Designing a minibinder against an AcrR family regulator

Charged and nonpolar groups sit side by side on this site, where a helix rich in arginine and lysine lies beside a patch of proline, leucine, tyrosine and histidine. A binder has to cover the rings and hydrocarbon without leaving buried charges unpaired. The target is an AcrR family DNA-binding transcriptional regulator from Microbacteriaceae, and the binder has 92 residues.

Target sequence: MVFCMTNTVGVRGPRGSYAKTRERRRAIAEAALEIVLEKGHRSLITAEVAQRAGLSEPGVLYHFPTKDDLLLAALRLSDEHEWSTMPLGESVRRAPARAAESLSRINVVRLHTAMFGESSDPAHPAHEYFKERWRAGDERMVQSIERLQAVGVVDRAIAPYRASRWIHTAWEGLQLQWLAEQDFDIAVELQSLIERILGVSMAEIDRATERSD

Starting binder sequence: RRDFARRMRDAARELVRAVNGGDDDDLDDLEDLDDDDDREAIIERLYELRKSSNGGDERIEELFQEVIKIFNQALREEFDEDDPDGIDAFFS

The two are predicted to dock like this:
Amino acid sequence: MVFCMTNTVGVRGPRGSYAKTRERRRAIAEAALEIVLEKGHRSLITAEVAQRAGLSEPGVLYHFPTKDDLLLAALRLSDEHEWSTMPLGESVRRAPARAAESLSRINVVRLHTAMFGESSDPAHPAHEYFKERWRAGDERMVQSIERLQAVGVVDRAIAPYRASRWIHTAWEGLQLQWLAEQDFDIAVELQSLIERILGVSMAEIDRATERSD
Amino acid sequence: RRDFARRMRDAARELVRAVNGGDDDDLDDLEDLDDDDDREAIIERLYELRKSSNGGDERIEELFQEVIKIFNQALREEFDEDDPDGIDAFFS
Repeated sequence: MVFCMTNTVGVRGPRGSYAKTRERRRAIAEAALEIVLEKGHRSLITAEVAQRAGLSEPGVLYHFPTKDDLLLAALRLSDEHEWSTMPLGESVRRAPARAAESLSRINVVRLHTAMFGESSDPAHPAHEYFKERWRAGDERMVQSIERLQAVGVVDRAIAPYRASRWIHTAWEGLQLQWLAEQDFDIAVELQSLIERILGVSMAEIDRATERSD
Repeated sequence: RRDFARRMRDAARELVRAVNGGDDDDLDDLEDLDDDDDREAIIERLYELRKSSNGGDERIEELFQEVIKIFNQALREEFDEDDPDGIDAFFS
């Protein structure tokens, strides 16, 4: 076993520049996300992002030319944090708890729903991001459903991609309704819809998961 | 891709000429556009030049937006090709 240092007499140029660019873009995204969490996305201005990131305003504009670019960077960073903690195959079981957890970050939920609507325009900088986000989410949800079908908990007659679409549709619609009034338990409603779509209770899913232990 | 260096140079020169009334007497700094630090410094200089021209000049503003767009496109092309931690890695 050879521990390769990769610093065999430096190719410093492109790799060094890339590392610096990545650090600057991350610092900018972190500053933008902080402002969103504290004040909401409508309050974000480039000058404040620059101040918090330790960069000049033109330096921020070089990396993120528009407010929408900055907001997308904040959303992507927030999504990175959320997705890094999601176990593969757990999407069905974890969805109601994830929905409840999202309420502690209402300003990110507001940013998500606003930008999702705007991203339907192919010219919007978030268009490709939301396409990829949907694809990745569908793949994880389908995998979760298929695992439950394999152990006999979910009926094999259920089409996993159709069920996934309905579950994601329910989630997005519930978020929009909840943001208007906050007068229902979004996790309970999402769980009920998942149970109806899959034809099984979450209790049945939990028992099957425990037996596999 | 190689087209970006020429486009960046041309766009920056057009902005300098517009601000200086046709005089483009300080364009030597545009020679090295391969380093992000140099590009950021050039953007900072052009941003200050735009401010000195008073932001009410529509042509100056349009030229500055074009400069920003071209520089950012060059960054995105290079970042995507050389970034192993890009969006695909994030979602995988």

All structures and binding effects here are computed, not measured. Each mutant is built on the baseline, the best design so far, and compared with it. Substituted residues belong to the binder, and the residues they contact belong to the target.

The first mutant is R39M+Y47F+F79R+F90W. In the starting binder, R39 lies against target Y62, Y47 against P58, F79 against Y18, T21, R22 and R25, and F90 against D79, E80 and W83. In this binder, the substitutions are predicted to reduce binding greatly, and no reliable pose emerges. An arginine at 79 may be repelled by the target's arginines, though any of the changes could be responsible.

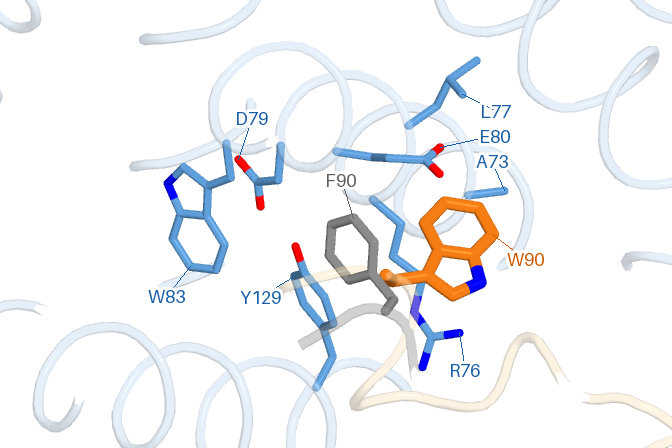
F90W near target D79, E80 and W83, with the old side chain in gray, the new one in orange and target residues in blue. In every panel, a dashed line is a polar contact in that particular model; the text goes by what most predictions agree on, which may be fewer bonds.

R39G+D82L replaces the arginine on target Y62 and an aspartate that grazes Y18. Against the target, this makes for a far worse predicted binder, with no dependable placement. Glycine removes the side chain that covered the tyrosine and may also loosen helix 2.

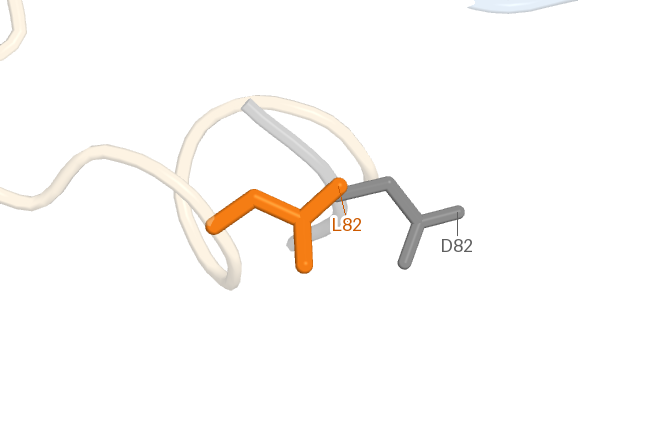
D82L laid onto the baseline pose, with no target residue close enough to draw.

In D25G+D36Y+D82N, D25 has no lasting contact, D36 hydrogen-bonds to target T21 and Y62, and D82 grazes Y18. Following these substitutions, the complex is predicted to be more stable, and the mutant becomes the baseline. The pose shifts and Y36 rests against target P14, S17, Y18 and T21, while G25 and N82 make no sustained contact. Binder D85 gains a salt bridge to target R76. The tyrosine's broader surface plausibly helps, but its effect is not isolated.

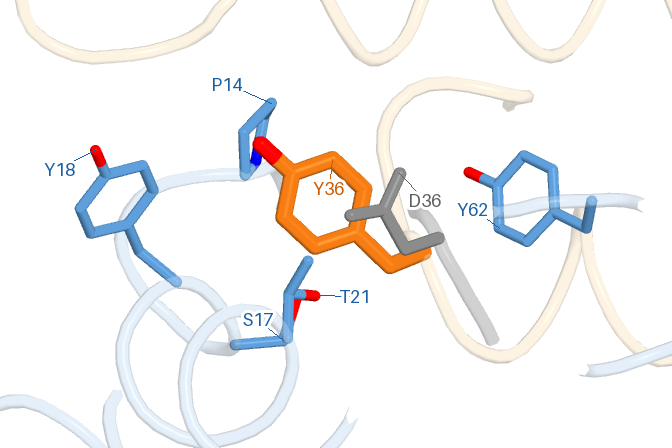
D36Y with target P14, S17, Y18, T21 and Y62.

D34Y+F79Y changes a loop aspartate that brushes target G13 and P14, and the phenylalanine on Y18, T21 and R25. This form of the binder is predicted to grip the target far less tightly, and its pose is uncertain. Either the bulkier loop residue or the added hydroxyl at 79 may fit poorly.

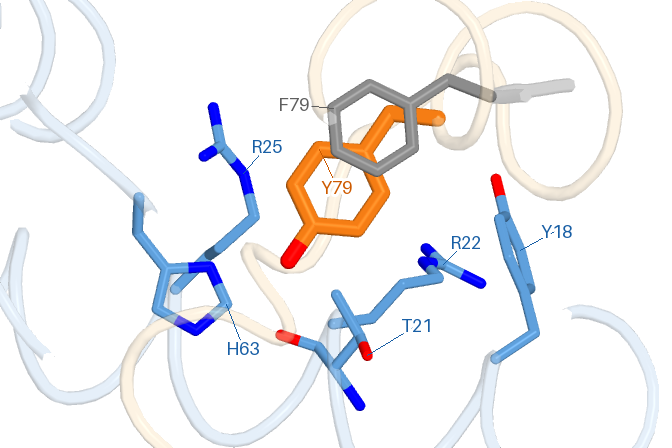
F79Y laid onto the baseline pose, near target Y18, T21, R22 and R25.

I43L+N72Q+F79N+D85S alters several contacting residues. I43 sits on target P58 and Y62, N72 hydrogen-bonds to the backbone of Y62 and H63, F79 covers Y18, T21 and R25, and D85 bonds to R25 and R76. Together the substitutions sharply reduce predicted binding and leave no credible pose. Backbone hydrogen bonds demand exact reach, so the longer glutamine is one suspect, along with the loss of nonpolar surface at 79.

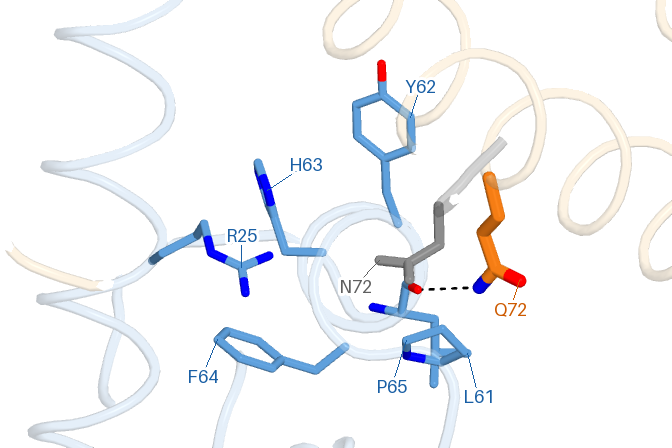
N72Q with target L61, Y62, H63, F64 and P65.

In E40I+D80R+F90L+F91L, E40 forms a salt bridge with target R24 and touches G59 and Y62, while D80 skims Y18. In the tail, F90 lies on target E80 and W83, and F91 on W83, Y129, E132, R133 and A136. The mutant makes for a better predicted binder and is the new baseline. In a shifted pose, I40 rests on target Y62, and binder Y36 now reaches K20 and hydrogen-bonds to R24. L90 only brushes target R76, and R80 and L91 hold no contact. Isoleucine may suit the tyrosine ring better than a carboxylate does, and the tail's aromatic contacts appear dispensable in this combination.

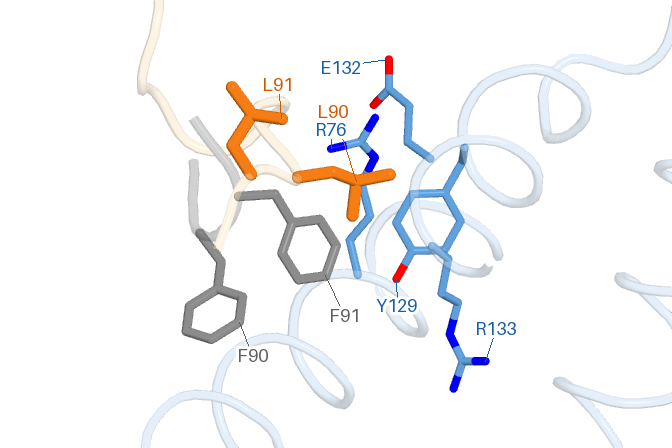
F90L+F91L with target R76, Y129, E132 and R133, the old binder laid onto the new pose.

D34L+I43Q+E78Y replaces two acids without stable contacts and the isoleucine on target P58 and Y62. The complex is then predicted to be far less stable, with no trustworthy pose. Glutamine probably matches those rings poorly, though the new hydrophobic groups could also interfere.

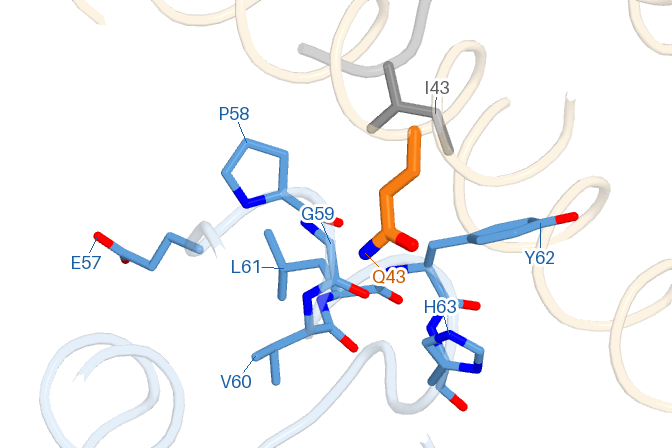
I43Q laid onto the baseline pose, near target P58, L61 and Y62.

In D37E+D38G+R39K+I43T, D37 pairs with target K20, D38 has no regular partner, R39 lies on Y62 and hydrogen-bonds to it, and I43 covers P58 and Y62. This form is expected to grip much less tightly and cannot be placed reliably. The charges at 37 and 39 are preserved, so side-chain shape, a more polar residue at 43 or a glycine within the helix may be the problem.

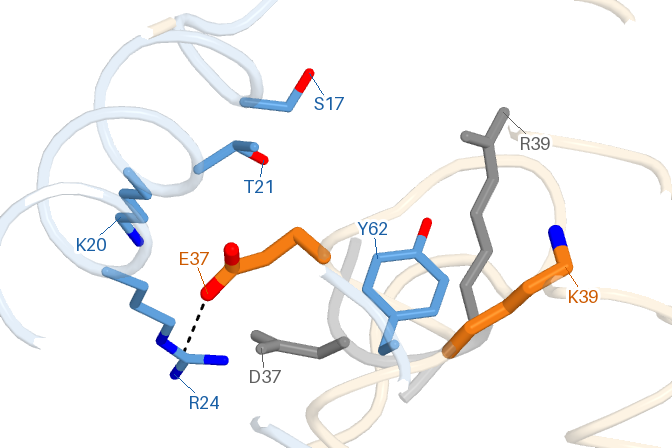
D37E and R39K with target S17, K20, T21, R24 and Y62.

D32G+I68K+F71Y+F79L changes D32, which has no settled contact, I68 on target L61 and P65, F71 on Y62, and F79, now on T21 and R22. These substitutions cut predicted binding severely. The pose shifts, with Y71 still on Y62 and L79 on R25, but K68 makes no lasting contact, and binder Y36 and R39 no longer rest on Y62. Putting a charge where isoleucine met a nonpolar patch is a likely contributor.

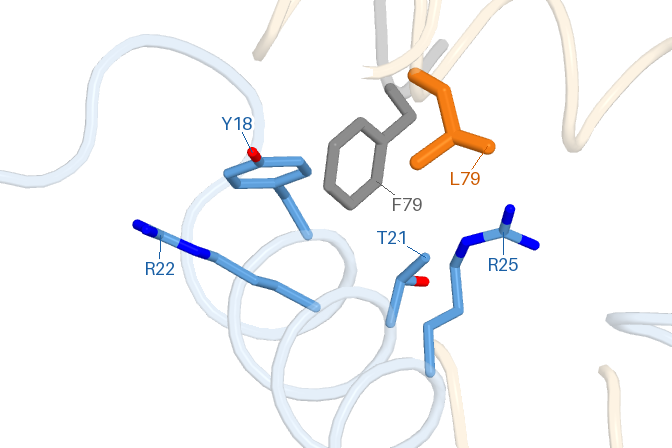
F79L with target Y18, T21, R22 and R25.

In E44D+F71L+D88N+S92M, E44 hydrogen-bonds to target S56 and touches P58, F71 lies on Y62, D88 forms a salt bridge with R25 and contacts R76, and S92 is free. The result is a much worse predicted binder. The pose moves, and although D44 stays on P58 and L71 on Y62, the bond to S56 and the contacts of residue 88 disappear. M92 gains a backbone hydrogen bond to target R25, which seems too little to offset the shorter acid and the lost charge pair.

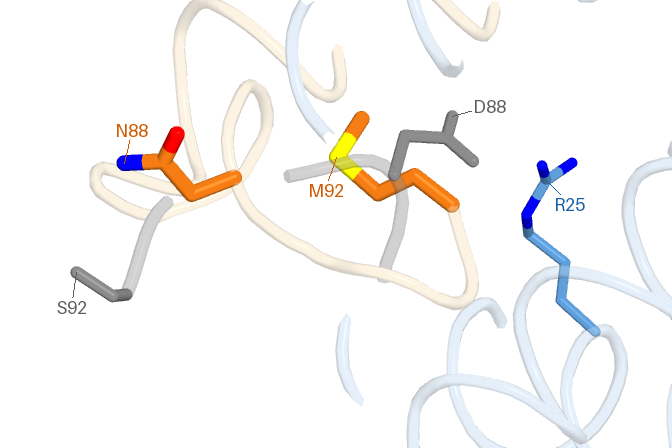
S92M and D88N with target R25, the old binder laid onto the new pose.

F71H+F79T replaces the phenylalanine on target Y62 and the one on T21 and R22. Afterwards the modelled complex is far less stable and has no well-defined pose. Both new side chains are smaller and more polar, which may weaken the nonpolar face of helix 3.

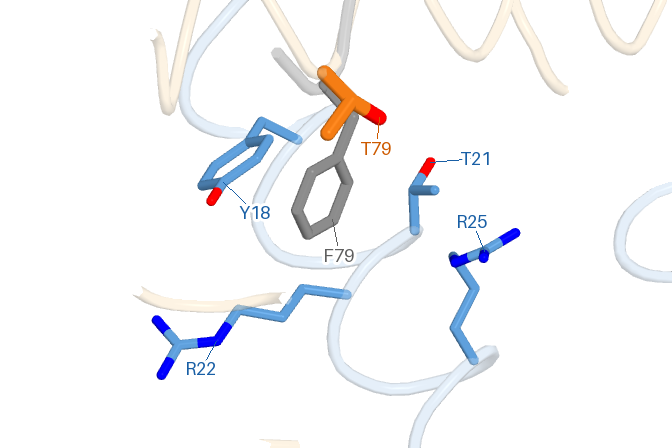
F79T with target Y18, T21, R22 and R25.

Q65R+F79I changes a glutamine that just reaches target P65, along with the phenylalanine on T21 and R22. This form is predicted to grip the target more tightly and takes over as the baseline. I79 sits against target T21 and R25, R65 has no persistent contact, and binder L90 gains contact with R26. A compact, branched hydrocarbon may fit well between the threonine and the arginine's aliphatic stem, although Q65R could contribute indirectly.

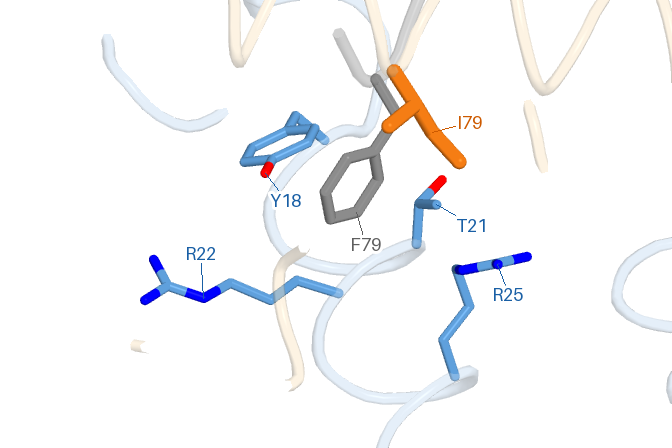
F79I with target Y18, T21, R22 and R25.

In N72F+N82D+L91H, N72 bonds to the backbone of target Y62 and H63 and touches P65, N82 now rests on Y18, and L91 is unengaged. The substitutions greatly reduce predicted binding, and no convincing pose is found. Phenylalanine cannot make the amide's hydrogen bonds and may crowd the site.

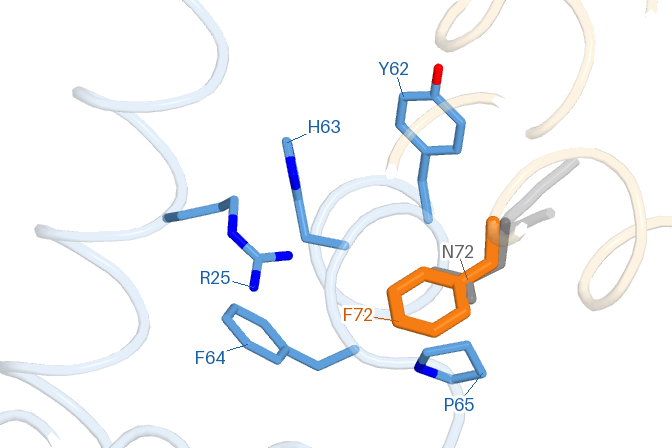
N72F with target Y62, H63, F64 and P65.

I43V+E78F+D83K changes the isoleucine on target P58 and Y62, a glutamate without a steady partner, and an aspartate at the edge of Y18. This makes for a far poorer predicted binder, whose placement is unresolved. Valine may be too short to span both rings, or the lysine may be unwelcome near the target's basic helix.

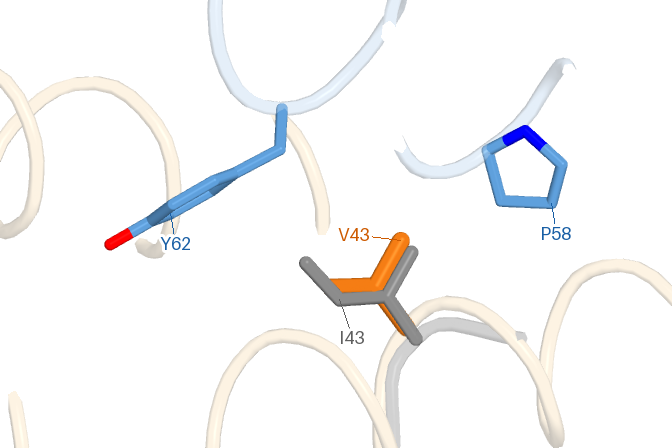
I43V laid onto the baseline pose, with target P58 and Y62.

In I68V+N82D+A89S, I68 lies on target L61 and P65, N82 lies on Y18, and A89 has no sustained contact. Following these changes, the complex is predicted to be less stable. V68 and D82 keep the same partners and S89 gains none, but the pose shifts and binder L90 leaves target A29. The contacts do not clearly explain the decline.

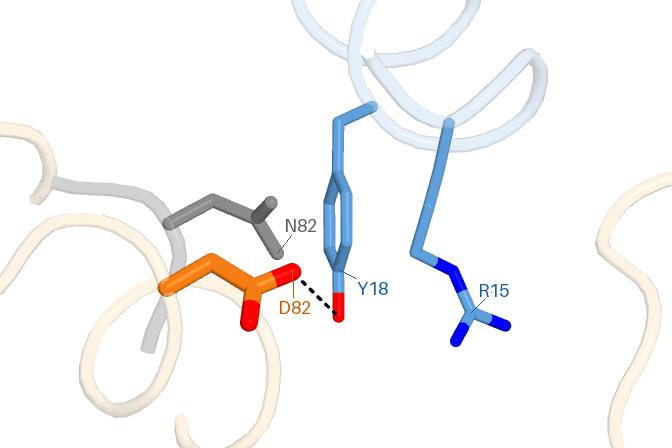
N82D with target R15 and Y18.

The best design carries D25G+D36Y+E40I+Q65R+F79I+D80R+D82N+F90L+F91L. It is predicted to bind far better than the starting binder, and its interface is modelled with confidence.

Final binder sequence: RRDFARRMRDAARELVRAVNGGDDGDLDDLEDLDDYDDRIAIIERLYELRKSSNGGDERIEELFREVIKIFNQALREEIRENDPDGIDALLS

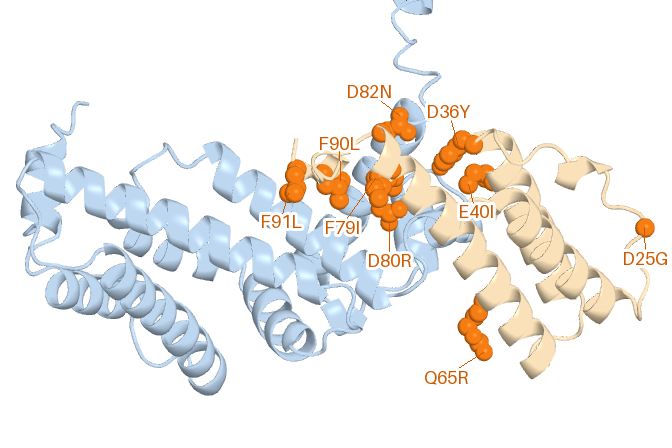
The final complex, with the target in pale blue, the binder in pale orange and side chains that differ from the start as orange spheres.

The predictions favor a binder that surrounds target Y62 with helices 2 and 3, using nonpolar I40, I43, F71 and L75 together with R39. Binder I43 and Y47 cover target P58, and I68 covers L61 and P65. A tyrosine at binder position 36 spans target S17, K20, R24, Y62 and H63, and an isoleucine at 79 suits T21 and R25. The favored polar groups have a particular reach: binder N72 to the backbone of target Y62 and H63, E44 to S56, and D37 to K20. At the edge, binder N82 rests on target Y18, and L90 on R26 and A29.

The predictions argue against replacing binder R39, I43, I68, F71 or N72, even conservatively, and against polar residues at 79 or glycine within helix 2. Hydrophobicity alone may not suffice at 79, since the leucine mutant also fares badly. Every mutant combines substitutions, so these preferences are inferences and not isolated effects.